# Reading the interface of a minibinder and an HxlR-type protein

The surface this binder covers is built almost entirely from helices, with a small contribution from a loop. It belongs to the target, an HTH hxlR-type domain-containing protein from Actinomycetes. The binder is a 72-residue minibinder that meets it with two helices.

Target sequence: MTTRHRGDVYSATCPCRPILDLLADKWSALIIGALEGGPMRFGELKARLQGVSPKVLTAALRRLESGGFLTRTVLPEVPLHVEYELTDLGRGASEPLAALRDWVDGNLDRFGITGESGGRSTVKKLGPG

Starting binder: SSLKEELKALMKSILASFRRMIKSAAGINRKILKSIFKNIFEKGKRLMKLINAMLGDDDEDVDEIQDMKNSL

Folding the sequences together gives this model.
């Protein structure tokens, strides 16, 4: 029995070696992945990225914004509504992760998760499927 | 098997995407981009190991994915 949880990668805990640079790099990847489904608010990102402090998340979002991977949009609502959304560069970086995830999700029966032992009969080619 | 071939082809496509993006990246963007893609390749390795375990195969093709990761 393989994978037990979708999104385990996004629930990262780093208890043993909190090196700020490495942790910041880890959170950048997780932020990019979380935003692949569309714009998110700070609180939603913080909830999705279990274990990230507000300070670390703010710093990571600023680095990604400064690097051109996402934009921060303020919508004129009460209370003020702020969203983060991937740019084209950010989507370019998130698409490979999404493709890998979508490939796994589209082939769960071949891993034996839906009632068959892994390794079905041959798949005819390596196309987008 | 076609599962392993499909995953290798996908990882090669991902490497090509990285190479296209890194050409226009500089400074902190390069560092961030490398970190993101290293994470993706680590996931690809774990998937290949899973497939090998399911099929009873050795991990020879895991080394191929590791080589791609090392080339980032």
């Amino acid at each position: 029995m393989t994978t037990r949880h979708r999104g385990d990668v996004y629930s990262a805990t780093c208890p043993c070696r909190p090196i700020l640079d490495l942790l910041a790099d880890k959170w950048s990847a997780l932020i990019i992945g979380a935003l692949e489904g569309g714009p998110m608010r700070f609180g939603e990102l913080k909830a999705r990225l279990q274990g990230v402090s507000p300070k670390v998340l703010t710093a990571a979002l600023r680095r990604l914004e400064s690097g051109g991977f996402l934009t921060r949009t303020v919508l004129p609502e009460v209370p003020l509504h702020v969203e983060y959304e991937l740019t084209d560069l950010g989507r370019g970086a998130s698409e490979p992760l999404a493709a890998l995830r979508d490939w796994v999700d589209g082939n769960l029966d071949r891993f034996g998760i839906t009632g068959e032992s892994g390794g079905r009969s041959t798949v005819k080619k390596l196309g987008p499927g | 098997s076609s599962l392993k071939e499909e995953l290798k082809a996908l990882m090669k496509s991902i490497l090509a995407s990285f190479r296209r993006m890194i050409k226009s990246a500089a400074g902190i963007n390069r560092k961030i981009l490398k970190s993101i893609f290293k994470n993706i390749f680590e996931k690809g390795k774990r998937l290949m190991k899973l497939i090998n375990a399911m099929l009873g195969d050795d991990d020879e093709d895991v080394d191929e994915i590791q080589d791609m990761k090392n080339s980032l």

All structures and effects here are computed rather than measured, and come from comparing predicted interfaces. Each design is made from the best one so far, called the baseline, and is judged against it. A numbered "position" always belongs to the binder.

## Helix 2 and the surface beneath it

Carrying N to S at position 29 and K to M at position 43, the binder is predicted to bind better than the start. S29 keeps the hydrogen bond to the backbone of target G67, though it gives up packing on target G67 and F69. Where K43 rests on target L97 alone, M43 reaches target L20, L23, L97 and L100. An uncharged, flexible chain plausibly suits these leucines better than lysine does. However, the pose shifts and the changes come together, so neither earns sole credit. Both enter the baseline.

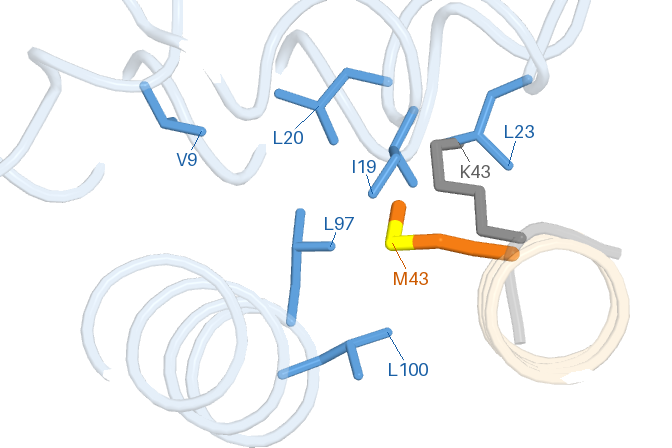
K to M at position 43 among target V9, I19, L20, L23, L97 and L100, with the old side chain gray, the new one orange and target residues blue. Here and below, any dashes link polar atoms that lie close in one sampled model; the text counts only contacts that most of the models share.

For L to V at position 33, the computed verdict is destabilizing for binding, and the baseline stays. Either side chain lies against target F69, and binder M21 even gains contact with target L89. The contacts do not explain the loss, though the shorter valine may fill the space less well.

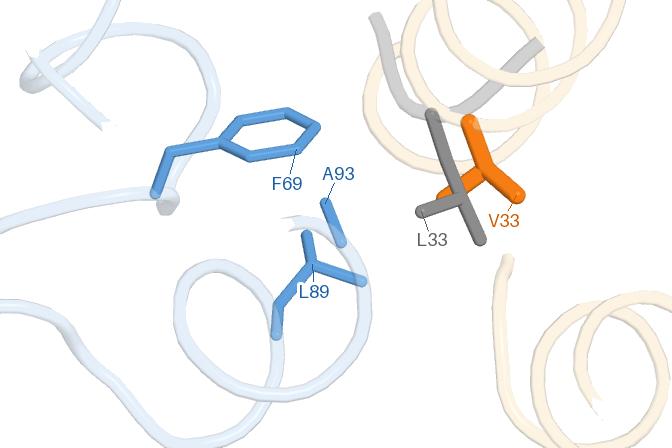
L to V at position 33, beside target F69, L89 and A93.

Incorporating I to V at position 32 and L to R at position 47 is expected to reduce affinity sharply. In the baseline, binder I32 packs against target R63 and F69, and binder L47 against target I19, L100 and V104. The variant cannot be placed reliably and is dropped. Putting arginine's charge among nonpolar side chains is a likely cost, but trimming position 32 may also matter.

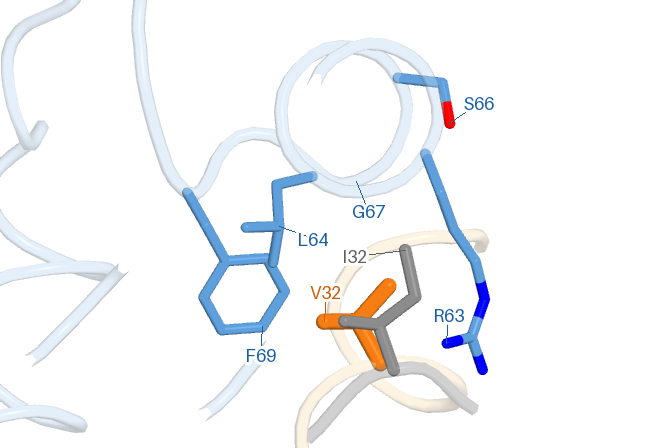
I to V at position 32, laid onto the earlier pose near target R63, L64, S66, G67 and F69.

The design with I to V at position 36 shows essentially unchanged predicted binding. Binder I36 sits against the target's I32 and F69, whereas V36 only grazes the target's S28, A29 and I32. This site apparently tolerates a slightly smaller nonpolar residue. The baseline keeps isoleucine.

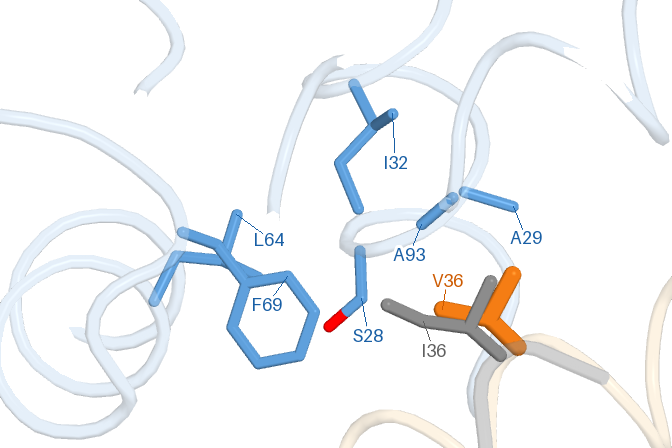
I to V at position 36, with the target's S28, A29, I32 and F69.

## Helix 1 at target W103, helix 2 near target F69

Changing L to I at position 7 is likely, by prediction, to be detrimental to binding. Both residues contact target W103, while binder L47 trades target L100 for W103. Isoleucine branches closer to the backbone than leucine, and that shape may disturb neighboring packing even though the size is the same. L7 stays.

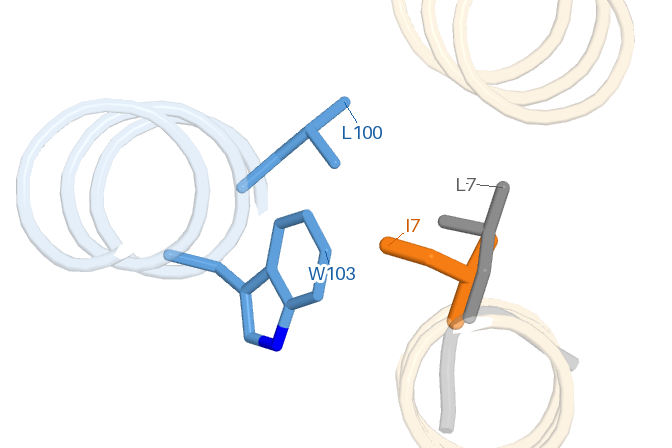
L to I at position 7, next to target L100 and W103.

Together, L to F at position 10 and L to V at position 33 probably leave the modelled binder holding the target far less tightly. Binder L10 normally nestles against target A99, L100 and W103, and binder L33 against target F69. With both replaced, no dependable pose emerges, and the pair is discarded. V33 alone gives a smaller loss, which suggests that the bulky ring at position 10 adds a penalty.

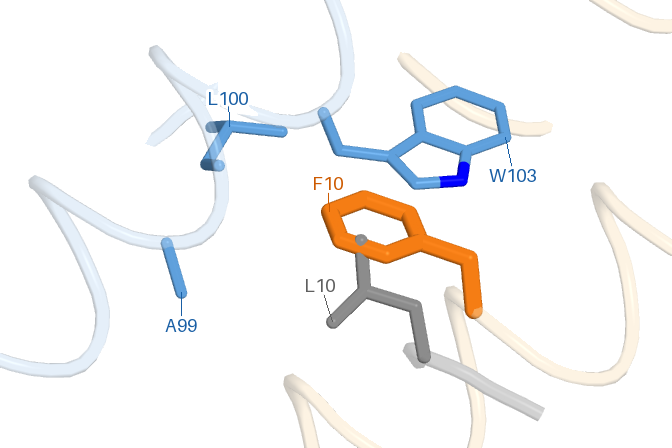
L to F at position 10, with target A99, L100 and W103.

Carrying S to T at position 29 and I to D at position 32, the binder is greatly impaired in predicted binding. T29 preserves the hydrogen bond to target G67, and both it and binder M21 pick up target L89. D32 still touches target F69 but loses the packing on target R63, and forms no salt bridge in its place. A partly buried carboxylate is a plausible cause, although this design cannot separate the changes. Neither is kept.

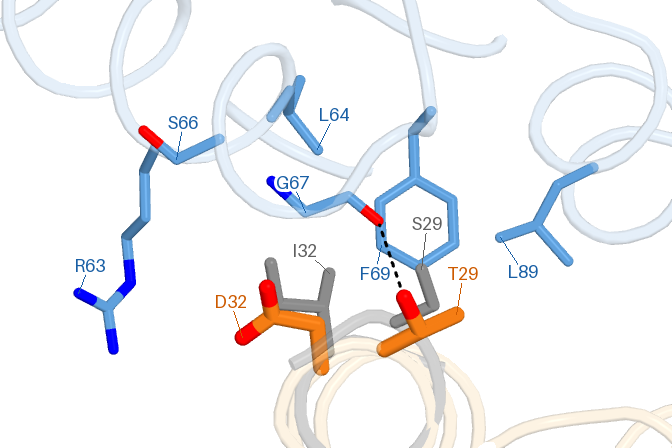
I to D at position 32 and S to T at position 29, near target R63, G67, F69 and L89.

For E to D at position 6 with L to R at position 50, the computed verdict is roughly neutral. The shorter D6 still leans on target W103 but loses E6's hydrogen bond to it, along with the salt bridge to target R110. On helix 2, L50 skims target F111, and R50 skims target P15 and I113. Either those polar bonds contribute little or the arginine compensates for them. The baseline is retained.

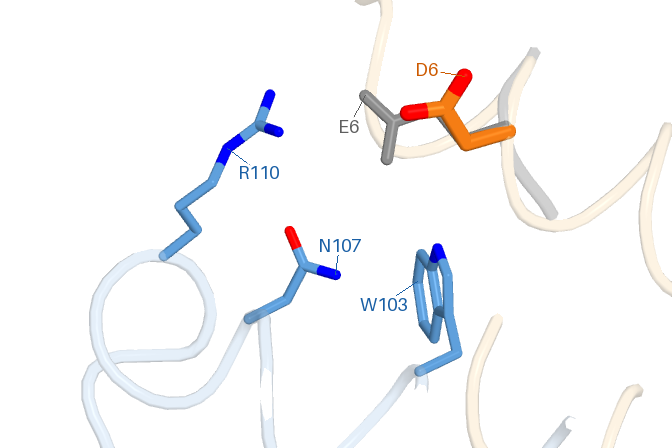
E to D at position 6, with target W103, N107 and R110.

Incorporating L to F at position 3 is not expected to alter affinity appreciably. Phenylalanine covers the same target residues as leucine, namely W103, N107, R110 and F111, and binder L50 gains contact with target I19. In this baseline the ring seems to fit without offering an advantage, so leucine remains.

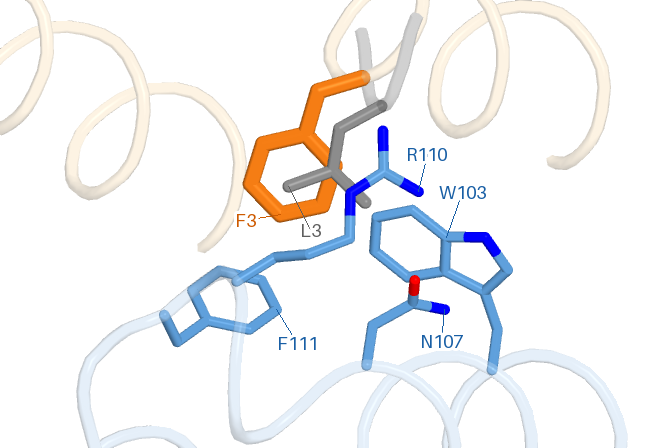
L to F at position 3, among target W103, N107, R110 and F111.

The design with I to A at position 28 and S to I at position 29 shows much poorer predicted binding. Binder I28 ordinarily rests on target S66, while binder S29 hydrogen-bonds to the backbone of target G67. The variant has no trustworthy placement and is set aside. Alanine offers less packing surface and isoleucine has no hydroxyl, so either change could loosen this end.

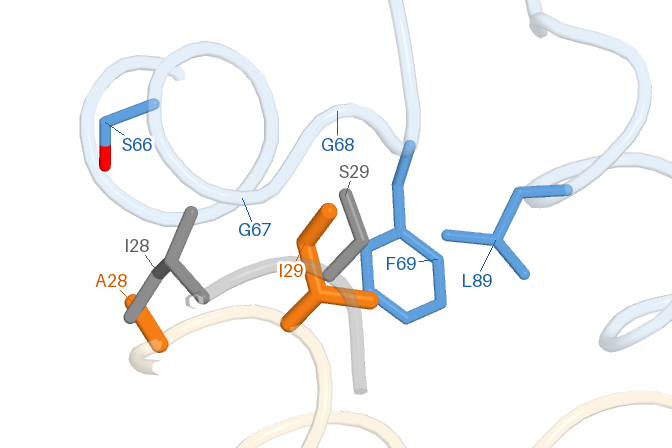
S to I at position 29 and I to A at position 28, near target S66, G67 and F69.

## The middle of helix 2 and the two ends of the interface

Changing N to Y at position 39 is predicted to be strongly beneficial for binding. N39 contacts only target L23, whereas Y39 spreads across target D25, K26, A29 and L97. Binder I32 also gains target L64. A broad ring tipped with a hydroxyl plausibly suits this patch, where charged and nonpolar residues meet. Because the change comes alone, it earns the credit, and Y39 joins the baseline.

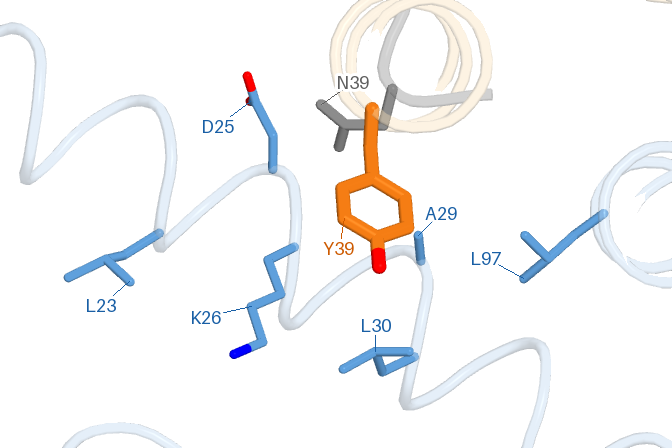
N to Y at position 39, with target L23, D25, K26, A29 and L97.

Applied to this new baseline, L to F at position 3 probably leaves the modelled binder attached far less tightly. L3 lies against target W103, R110 and F111, but the F3 design finds no convincing pose and is dropped. The same change is neutral before Y39 arrives, so perhaps the binder now has less freedom to accommodate a ring. Tolerance in one background need not carry over to another.

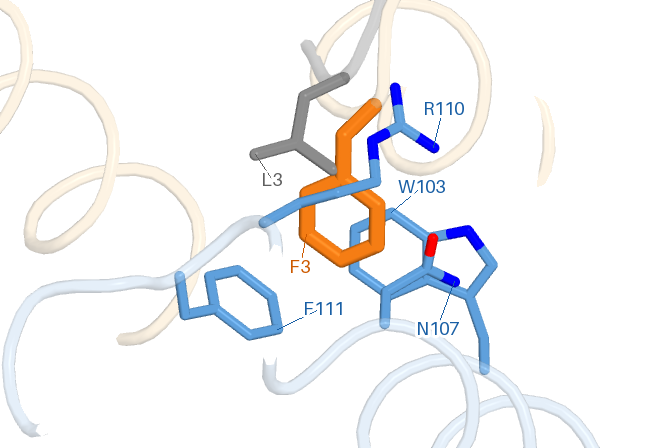
L to F at position 3, laid onto the earlier pose beside target W103, N107, R110 and F111.

Carrying S to E at position 29 and Y to M at position 39, the binder is severely impaired in predicted binding. E29 touches target F69 and L89 but lacks the hydrogen bond to target G67. M39 keeps target K26 and A29 and adds L22, while losing D25 and L97. Giving up the ring and placing a charge against nonpolar residues could both be costly. S29 and Y39 stay.

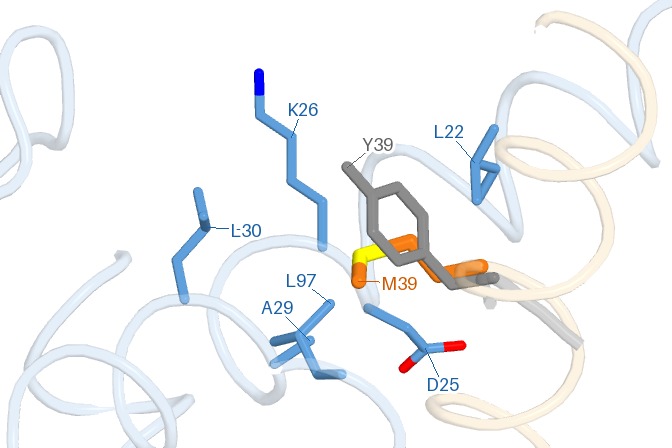
Y to M at position 39, among target L22, D25, K26, A29 and L97.

For M to E at position 54, the computed verdict is about neutral. M54 packs against target F111, which E54 only brushes, and binder Y39 gains target L30. Position 54 probably lies near enough to the rim for a charge to remain in water. The change is not adopted.

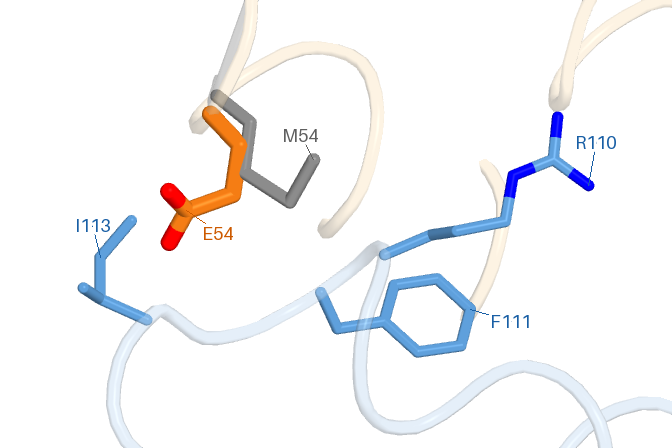
M to E at position 54, near target R110, F111 and I113.

Incorporating I to E at position 32 is expected to reduce affinity greatly. Isoleucine contacts target R63, L64 and F69, while glutamate retains only F69. Binder S35 also loses its hydrogen bond to target D25. This single change supports the inference from the aspartate design: the site favors nonpolar packing over an acid, despite the nearby arginine. Isoleucine remains.

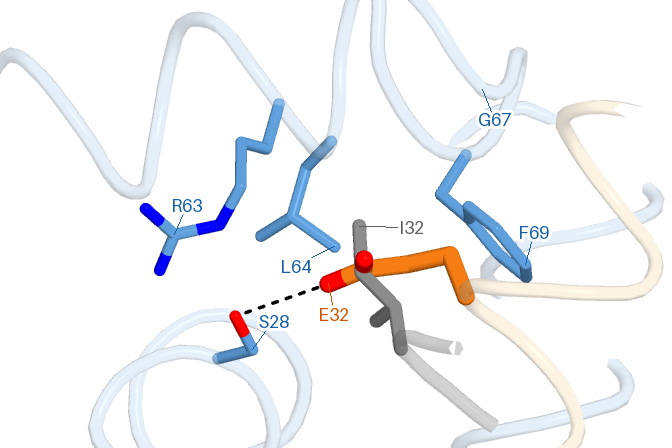
I to E at position 32, with target R63, L64 and F69.

The design with I to E at position 40 shows far poorer predicted binding. Binder I40 covers target P96 and L97, and the variant cannot be positioned with confidence. Neither target side chain can pair with a carboxylate, so glutamate would probably shed water without compensation. The baseline keeps I40.

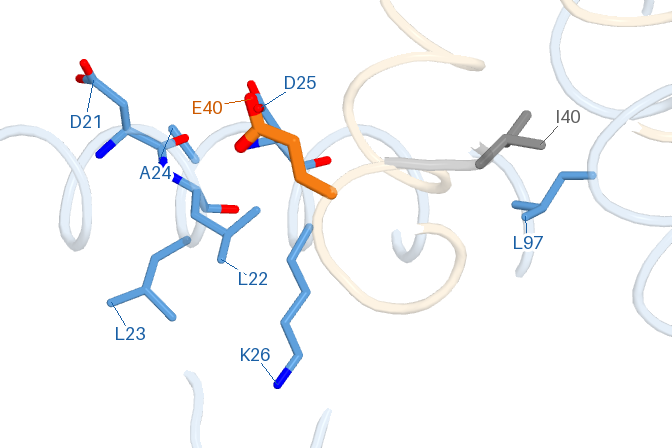
I to E at position 40, laid onto the earlier pose near target L23, D25, K26 and L97.

## The edge around target R110 and F111

Changing L to M at position 50 is likely to be neutral for modelled binding. Both side chains rest on target F111, and their similar size and nonpolar character probably make them interchangeable here. Leucine is retained.

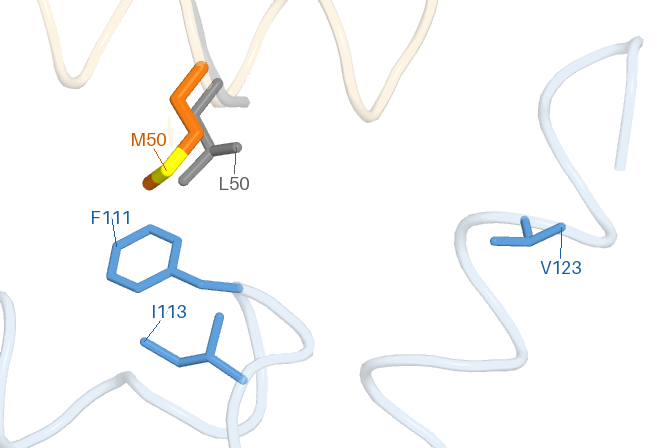
L to M at position 50, with target F111, I113 and V123.

Probably, L to Q at position 3 leaves the binder gripping the target much less tightly in the prediction. Leucine fits against target W103, R110 and F111, whereas the glutamine design yields no reliable pose. A polar amide seems a poor substitute beside those aromatic rings, and L3 stays.

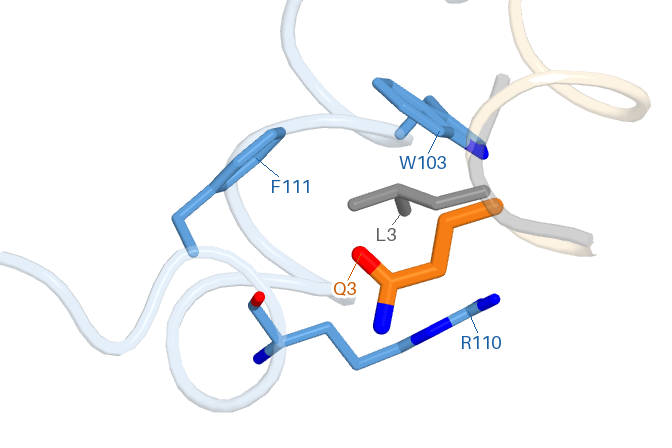
L to Q at position 3, laid onto the earlier pose beside target W103, R110 and F111.

Carrying S to E at position 2 and E to F at position 6, the binder is heavily impaired in predicted binding. In the baseline, S2 scarcely reaches target R110, while E6 forms a salt bridge with it and both packs against and hydrogen-bonds to target W103. The variant's placement is uncertain, and it is discarded. Since the D6 design loses those polar bonds at little apparent cost, the ring's bulk or the new charge at position 2 may matter more than the missing bonds.

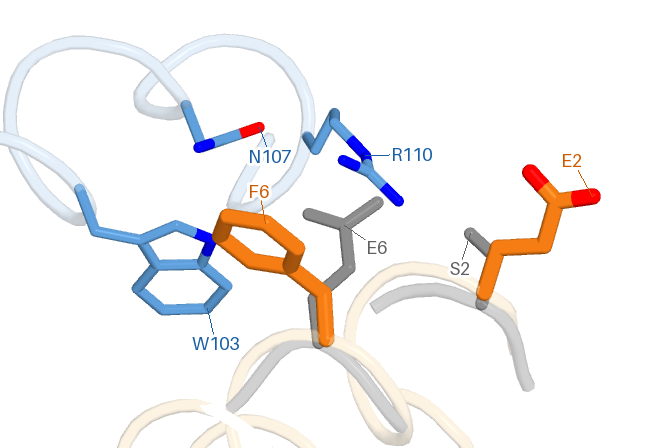
E to F at position 6 and S to E at position 2, laid onto the earlier pose near target W103, N107 and R110.

## The whole interface

The best design carries N to S at position 29, N to Y at position 39 and K to M at position 43. It is predicted to bind far better than the start, and its interface is modelled with confidence.

Final binder: SSLKEELKALMKSILASFRRMIKSAAGISRKILKSIFKYIFEMGKRLMKLINAMLGDDDEDVDEIQDMKNSL

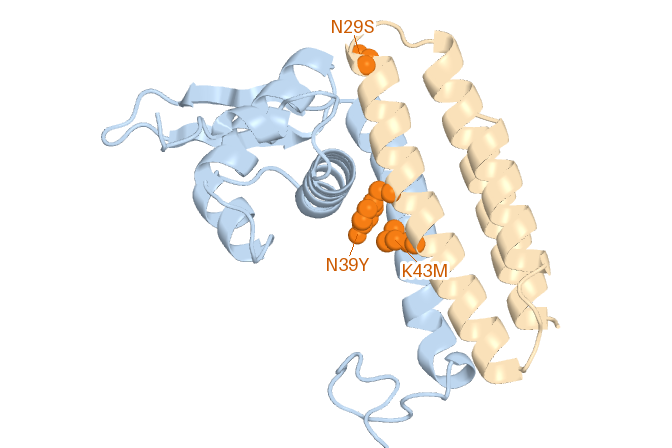
The final complex, with the target pale blue, the binder pale orange and the side chains that differ from the start as orange spheres.

The predictions favor a largely nonpolar face whose side chains fit closely. On helix 1, that means leucine at positions 3, 7 and 10 around target W103. On helix 2, it means isoleucine at position 32 and leucine at position 33 against target F69, isoleucine at position 40 over target P96 and L97, and probably leucine at position 47 by target L100 and V104.

Tyrosine at position 39 gives the clearest single predicted gain. Serine at position 29, hydrogen-bonded to target G67, and methionine at position 43 are supported as a pair, though M43 is not among the final model's main contacts. An acidic residue is a reasonable choice at position 6, and positions 36, 50 and 54 allow some variation.

The predictions argue against acids at positions 32 and 40, glutamine at position 3, and side chains that branch near the backbone at positions 7 and 33. Phenylalanine at position 3 is also disfavored once Y39 is present. With less certainty, because each comes with a second change, they also discourage rings at positions 6 and 10, arginine at position 47, and residues at position 29 that give up the hydrogen bond to the target's backbone.